# Tuning a minibinder against a Streptomyces MerR family regulator

Our target was a MerR family transcriptional regulator from Streptomyces.

Target sequence: MEELAGLAGITVRTLRFYRERKLIPPPRREGRIAWYDDHHLARLRTISALLERGHTLNGIAELAEAFDNGRDVGELLGLDAPTEEEPVRLTPEELAARFEGEVTPENLAAALDLGYLGTDGDEIVHISSRLLDVSSALVREGIPLAEVLAAGKQVREHADALAELFRSLVLRHAPEEDLQRLRPLARSVVEAELSLALDRHLRKQD

Starting binder: SEEIEEARRLAEEASRGNSEAFAQFARLIRENEGASEETQIELASITLDAKDKQREYLMSRMLEVWAEQQ

Folding the sequences together gives this model.
Amino acid sequence: MEELAGLAGITVRTLRFYRERKLIPPPRREGRIAWYDDHHLARLRTISALLERGHTLNGIAELAEAFDNGRDVGELLGLDAPTEEEPVRLTPEELAARFEGEVTPENLAAALDLGYLGTDGDEIVHISSRLLDVSSALVREGIPLAEVLAAGKQVREHADALAELFRSLVLRHAPEEDLQRLRPLARSVVEAELSLALDRHLRKQD
Amino acid sequence: SEEIEEARRLAEEASRGNSEAFAQFARLIRENEGASEETQIELASITLDAKDKQREYLMSRMLEVWAEQQ
């Protein structure tokens, strides 16, 4: 780590911080020895250059995640990336009406941070009609939108971990093209396990 | 360079919801995957700036509605 930090012109403390935030990929390990290579150095130079231009670590981490996961970096701007979710188009007034005055500046920022919202011309696009519907239903039940969004962030973190688990498991035993074909099985396992967990936790005695 | 200036123009149009500019910008990024480290840094910076502008555009549209409800 010390040699790499020196070559990149940063402190070892800063390098550890970037590693912990997953801004750089893990080193290759041989037993107890960690090996960093030219790809790590190039990433650190890129991070430094983007910071000098005034970009934030959060923005840079988003790019790093896309690159590390093999996604087209240009897709970070687009609503054209295919998903199984059906997007929905709304006017600003329609979106505000769905949430009964709770689309405050803070809640809007949180929704944008989750990547829920984009634009297409003069319209606002929500990436998933069913997430929009569930979110508005929860607010109608009396849950503050800020709490719905905070819970949504935590659900997103668990969903990302489950998706990575599925990807890793399949790729150990099958080629990459099988990921899409096997996707319904992953969904079914997660749904069943959540159902069982709800039974355990909703009937739990304190 | 002219390619970088074209990238800036396309990203600006895309940040305001122009889907054709979006497609052109994404293609330009893919066509430059083999470019120099300097070019890759410049394109990454343009991408991040465009995301910030998209955010600002959407924020301004929604904040007008929110302010009217106050």

Every structure and every effect on binding here was a computer's prediction, with nothing measured.

## Isoleucine 41 to arginine, leucine 48 to phenylalanine

We began on the binder's third helix, where Ile41 lay against target Thr46 and Ala49, and Leu48 nestled among target Leu50, His55, Gly59 and Leu63. Together, these mutations were predicted to destabilize the complex. The binder shifted, with Arg41 keeping only Thr46, and Phe48 only His55 and Gly59. Added charge and bulk may have suited this largely nonpolar patch poorly.

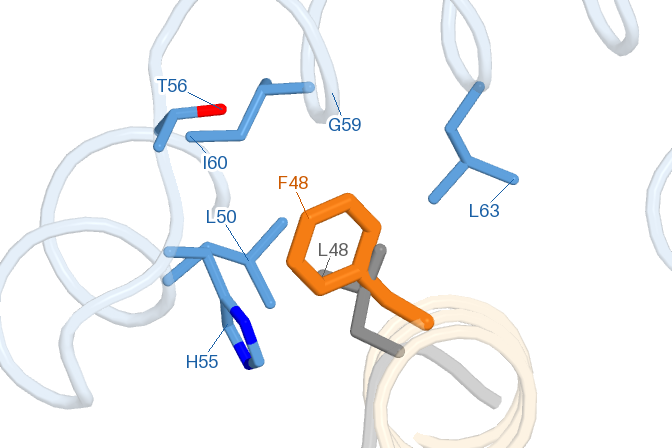
Leucine 48 (gray) to phenylalanine (orange), with target Leu50, His55, Gly59 and Leu63 in blue. Only one of the repeated predictions is pictured each time, with dashes for its possible hydrogen bonds; the text goes by what most predictions agree on, which may be fewer bonds.

## Alanine 44 to proline, arginine 55 to lysine

Binder Ala44 touched target Leu50, while Arg55 met target Ala109 and Leu112 and formed a salt bridge with Asp113. The prediction was a large destabilization, and the binder could not be placed reliably. Helix-breaking proline was the likelier culprit, though neither mutation was tested alone.

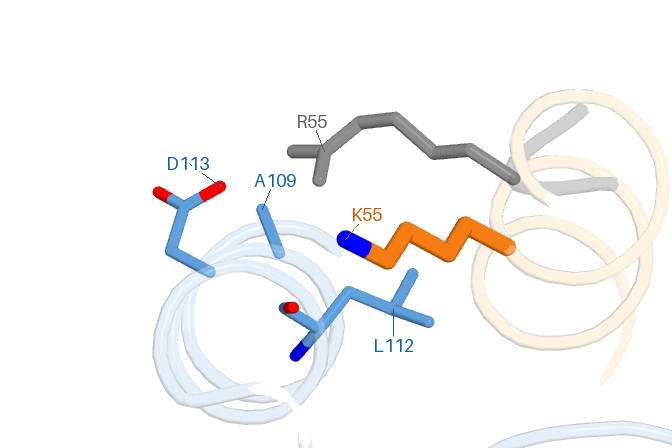
Arginine 55 to lysine, overlaid on the earlier pose, near target Ala109, Leu112 and Asp113.

## Leucine 48 to proline

This round returned to binder Leu48, between target Leu50 and Leu63. Proline was predicted to destabilize the complex severely. No trustworthy arrangement emerged, probably because proline both disrupted the helix and removed leucine's packing.

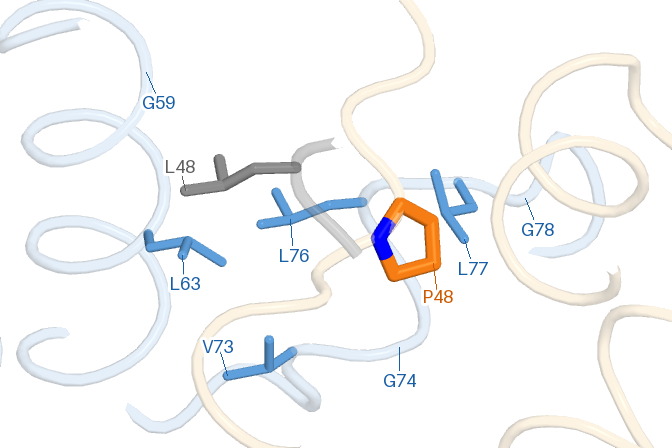
Leucine 48 to proline, overlaid on the earlier pose, near target Gly59, Leu63 and Leu77.

## Glutamate 37 to leucine, glutamine 54 to arginine, methionine 59 to glutamate, tryptophan 66 to isoleucine

On the binder, Glu37 grazed target Arg45, and Gln54 hydrogen-bonded to target Leu77's backbone. Met59 rested on target Leu108 and Leu112, and Trp66 on target Thr104 and Pro105. The combination was predicted to stabilize the complex and became our baseline, the design to beat.

Arg54 kept the hydrogen bond and added packing against target Leu77 and Gly78. Leu37 remained peripheral, Glu59 kept methionine's partners, and Ile66 met target Val103 and Thr104. Arginine's reach may have helped, but no single mutation could claim the credit.

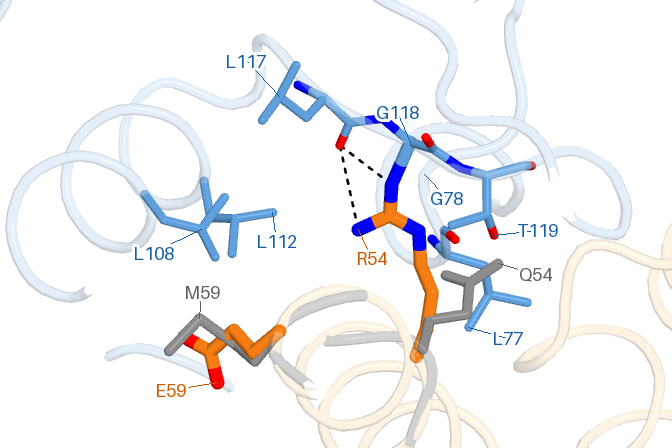
Glutamine 54 to arginine and methionine 59 to glutamate, with target Leu77, Gly78, Leu108 and Leu112.

## Glutamate 42 to tryptophan, leucine 58 to phenylalanine, arginine 61 to leucine, glutamine 69 to threonine

Binder Glu42 and Arg61 formed salt bridges with target Arg53 and Asp122, respectively. Leu58 covered target Leu112 and the Leu117 strand, and Gln69 brushed target Ala96. This set was predicted to destabilize the complex greatly. The bridges vanished, Thr69 had no lasting partner, and Phe58 reached target Leu108 and Ile124 but left Gly118. Lost charge pairing or crowding could have been responsible.

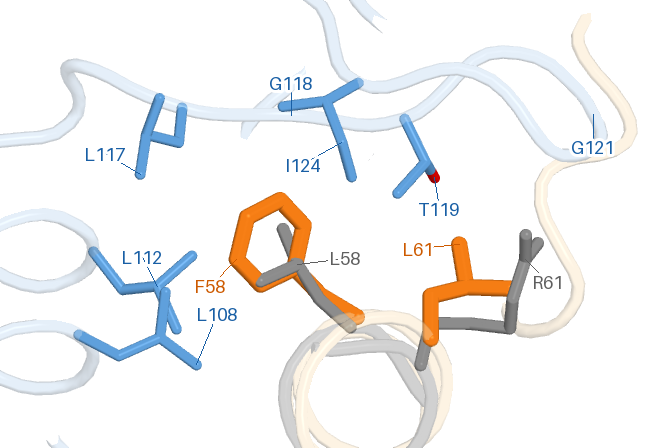
Leucine 58 to phenylalanine and arginine 61 to leucine, with target Leu108, Leu112, Leu117 and Ile124.

## Arginine 61 to leucine

What about that mutation alone? Binder Arg61 touched target Pro92 and held Asp122 by both side chain and backbone. Predicted stability was essentially unchanged, so the baseline stayed. Leucine merely leaned on Asp122, but binder Tyr57 gained a possibly compensating hydrogen bond to target Gly121. The previous round's loss therefore seemed to require its other mutations.

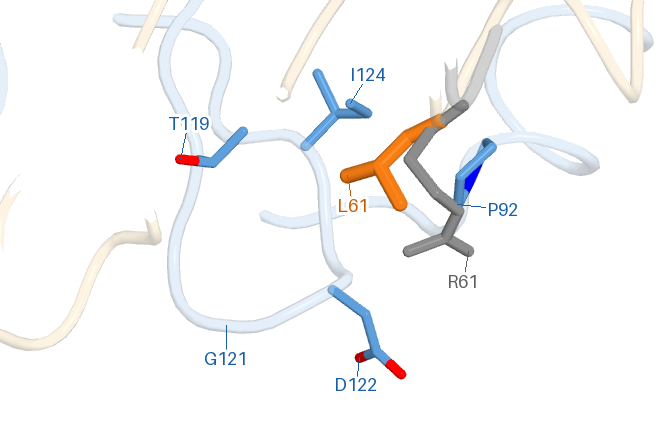
Arginine 61 to leucine, with target Pro92, Gly121 and Asp122.

## Leucine 48 to isoleucine

Next, an isomer replaced binder Leu48 beside target Leu50 and His55. It was predicted to destabilize the complex. Isoleucine gained target Ile60 but lost Leu50, suggesting that shape mattered here as well as hydrophobicity.

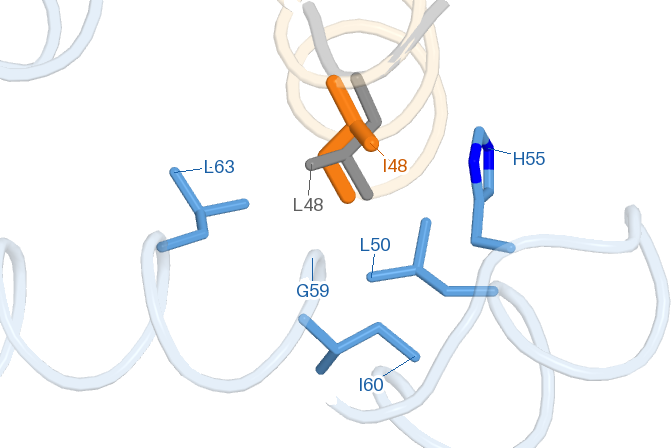
Leucine 48 to isoleucine, with target Leu50, His55, Ile60 and Leu63.

## Alanine 50 to leucine

Binder Ala50 sat against target Leu77. Enlarging it was predicted to be neutral, and alanine stayed. Leucine touched the same partner while binder Arg54 lost its hold there, perhaps an even trade.

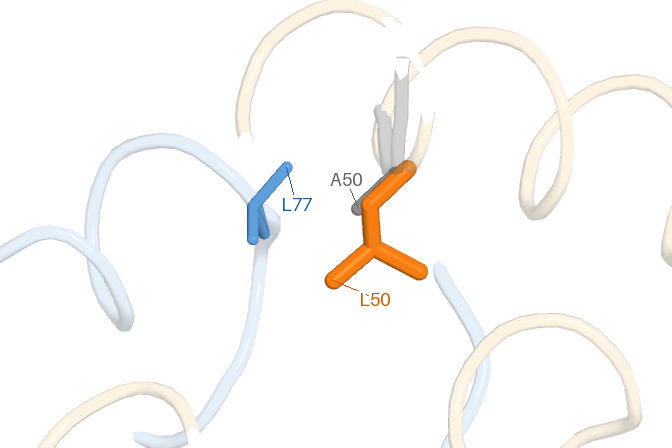
Alanine 50 to leucine, beside target Leu77.

## Arginine 16 to methionine, leucine 37 to phenylalanine

Binder Arg16 skimmed target Thr119 and Gly121, and Leu37 lightly met target Ala42, Arg45 and Thr46. Destabilization was the prediction for this pair. Met16 found no steady partner, and Phe37 settled on Thr46. Binder Arg55 lost a hydrogen bond to target Ala109, but the contacts offered no clear explanation.

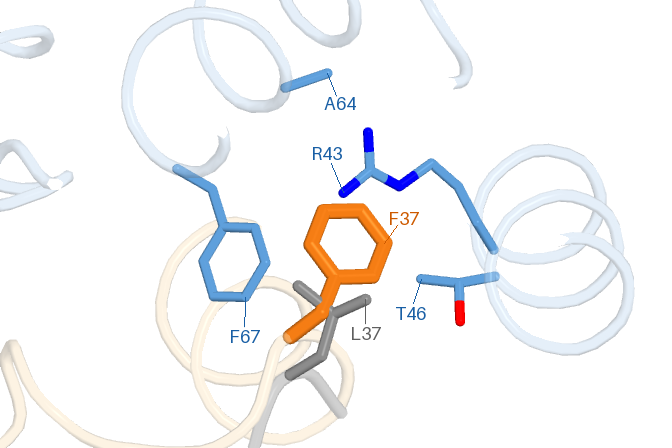
Leucine 37 to phenylalanine, with the old binder overlaid on the new pose, near target Arg43, Thr46 and Phe67.

## Serine 19 to asparagine, phenylalanine 22 to methionine

Over on the binder's second helix, Ser19 just reached target Asp120, and Phe22 lay on target Gly74 and Leu77. These mutations were predicted to stabilize the complex, and both entered the baseline. Asn19 hydrogen-bonded to target Asp120 and the Thr119 backbone, and both new residues touched target Leu79. Binder Phe25, Ala26 and Ile29 also gained target Val73, so the whole helix may have seated better.

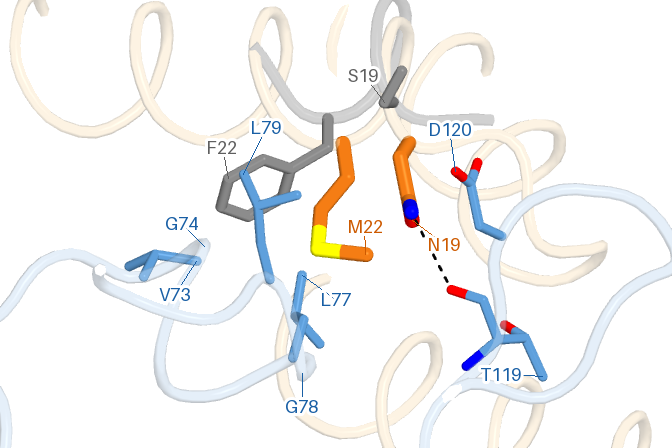
Serine 19 to asparagine and phenylalanine 22 to methionine, with target Leu77, Leu79, Thr119 and Asp120.

## Serine 45 to aspartate

Binder Ser45 hydrogen-bonded to target His55. Aspartate left predicted stability about level and was not kept. It preserved that bond and added a salt bridge to target Arg53, whose benefit may have been offset by the cost of partly burying a charge.

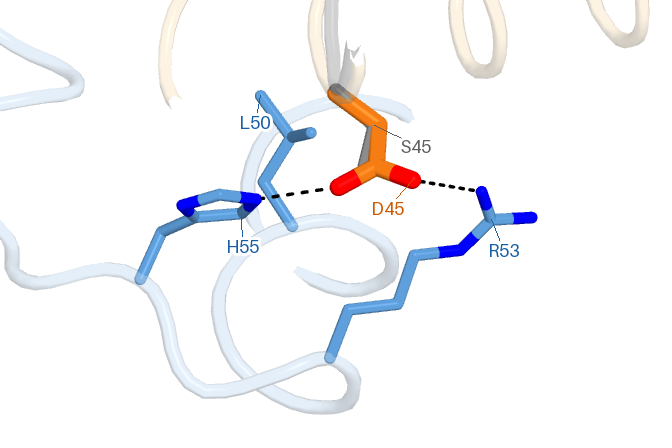
Serine 45 to aspartate, with target Leu50, Arg53 and His55.

## Phenylalanine 25 to leucine, arginine 61 to serine

Binder Phe25 covered target Val73 and Leu77, while Arg61 engaged target Pro92 and Asp122. Shrinking both was predicted to destabilize the complex sharply. Leu25 lost steady contact, and Ser61 only grazed Pro92. Since position 61 had tolerated leucine, the missing ring was a plausible cause, although serine also offered less packing than leucine.

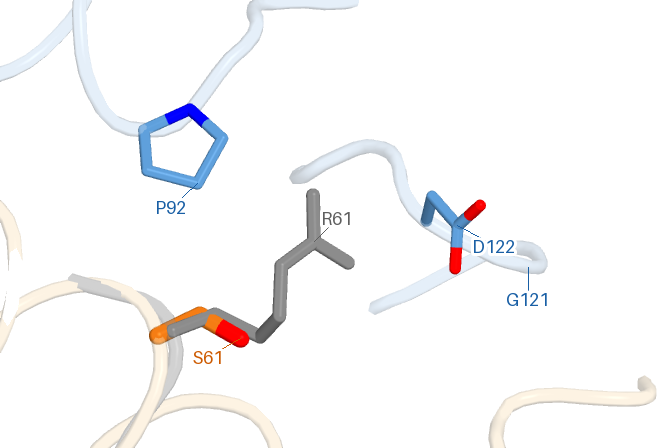
Arginine 61 to serine, with target Pro92, Gly121 and Asp122.

## Glutamine 69 to tryptophan

Near the binder's end, Gln69 brushed target Glu93 and Ala96. The mutation made little predicted difference, and the baseline stood. Tryptophan spread across target Ala96, Ala97, Glu100 and Gly101, but binder Arg54 and Leu58 lost contacts with target Thr119, possibly cancelling the gain.

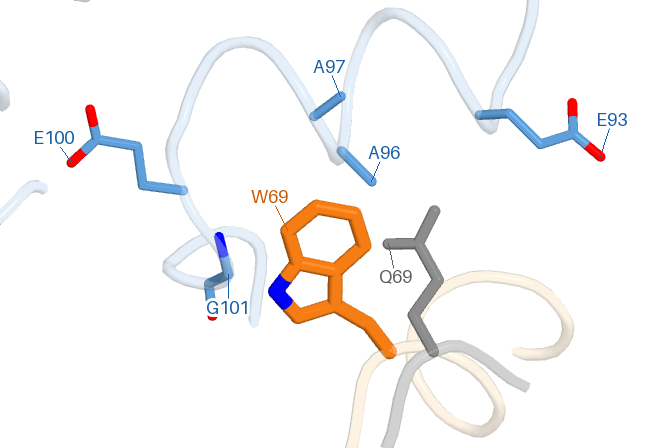
Glutamine 69 to tryptophan, with target Ala96, Ala97, Glu100 and Gly101.

## Leucine 48 to histidine, isoleucine 66 to phenylalanine

Binder Leu48 now sat among target Leu50, His55, Gly59, Ile60 and Leu63, and Ile66 touched target Val103. The pair was predicted to destabilize the complex heavily, leaving no dependable pose. A polar ring in leucine's greasy site was the natural suspect, though Phe66 may have contributed.

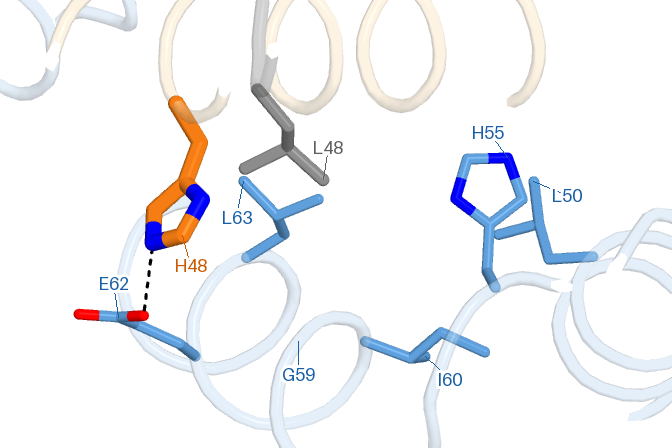
Leucine 48 to histidine, with target Leu50, His55, Ile60 and Leu63.

## Glycine 17 to histidine, alanine 23 to methionine

In a binder loop, Gly17 bonded backbone to backbone with target Gly121, while nearby Ala23 scarcely reached target Leu79. The larger residues were predicted to destabilize the complex. His17 hydrogen-bonded to target Thr119 and Met23 pressed on Leu79, but the Gly121 bond disappeared, as did binder Asn19's bond to Thr119. The loop may have needed glycine's flexibility.

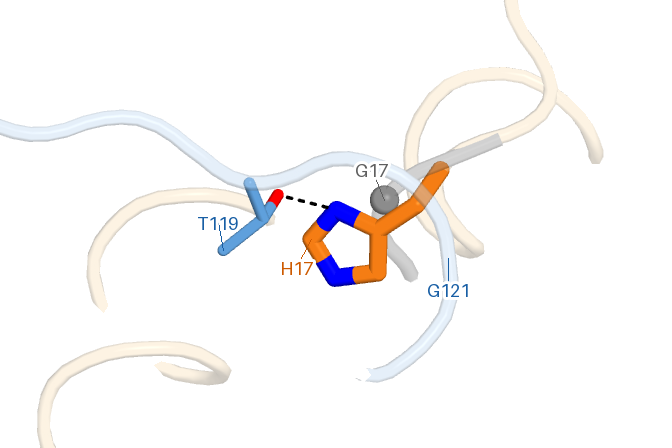
Glycine 17 to histidine, with target Thr119 and Gly121.

## Serine 45 to glutamate

We came back to binder Ser45, the partner of target His55. Glutamate was predicted to destabilize the complex strongly. Like aspartate, it bonded to target His55 and Arg53, so those contacts could not explain the difference. Its extra length may have nudged the helix, since binder Leu48 lost target Ile60 and Arg54 lost a bond to target Thr119.

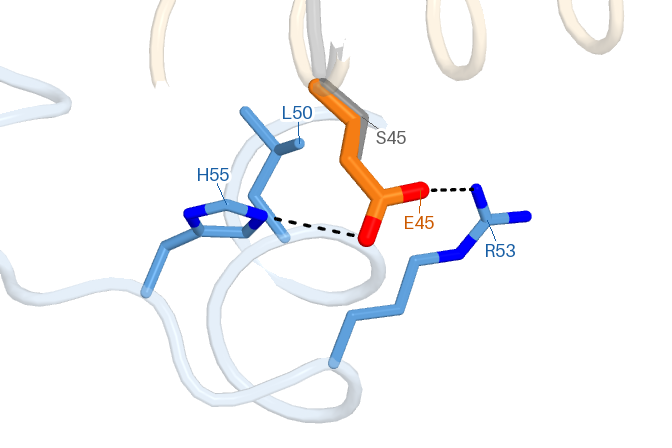
Serine 45 to glutamate, with target Leu50, Arg53 and His55.

## Methionine 22 to leucine

Binder Met22 rested on target Leu77 and Leu79. Leucine was predicted to stabilize the complex and joined the baseline. It kept both partners and added target Gly74. Its compact, branched shape probably fitted more snugly, although contacts also shifted elsewhere.

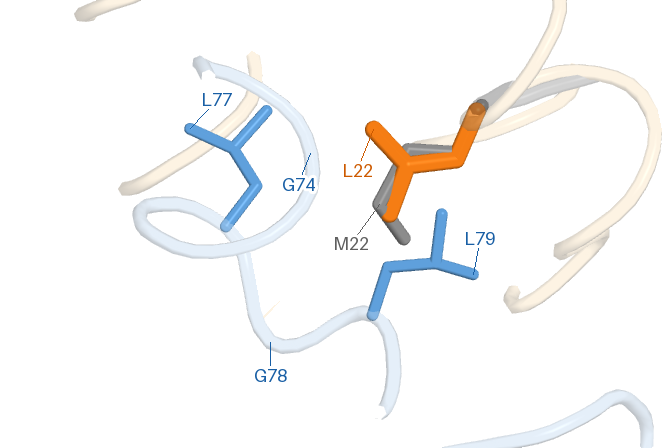
Methionine 22 to leucine, with target Gly74, Leu77 and Leu79.

## What the predictions favored

That gave us the best design, predicted to form a far more stable complex than the starting binder. It carried Asn19, Leu22, Leu37, Arg54, Glu59 and Ile66.

Final binder: SEEIEEARRLAEEASRGNNEALAQFARLIRENEGASLETQIELASITLDAKDKRREYLESRMLEVIAEQQ

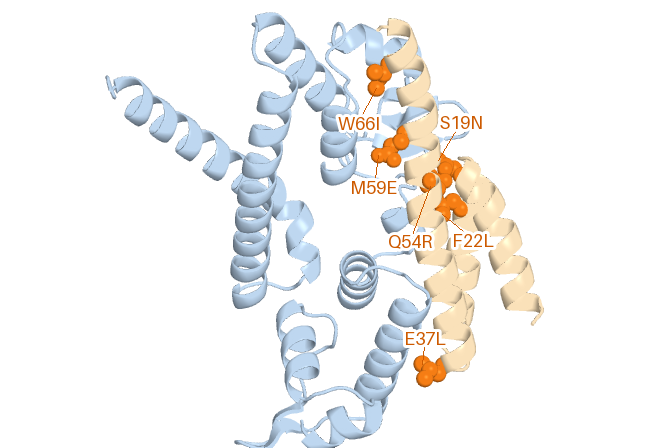
The final complex, with the target pale blue, the binder pale orange and the mutated side chains as orange spheres.

So what did this target want? On the binder's third helix, the predictions favored leucine at 48, facing target Leu50 and Leu63, where even isoleucine fell short. They favored a short hydrogen-bonding residue at 45, beside target His55. Binder Arg54, Leu58 and Met62 extended the packing, and Glu42, Lys51 and Arg55 paired with target charges, though their individual worth was never isolated.

On the second helix, the favored design had leucine at 22 and an aromatic ring at 25 against the target's Val73 to Leu79 stretch. Binder Asn19 and the loop's Gly17 supplied hydrogen bonds to target Thr119, Asp120 and Gly121.

The predictions argued against proline within the third helix, glutamate at 45 and, less certainly, bulk at 17 and 23. Larger side chains at binder positions 50 and 69 bought nothing, and the salt bridge at 61 was dispensable when leucine took its place. A good fit appeared to matter more than extra contacts.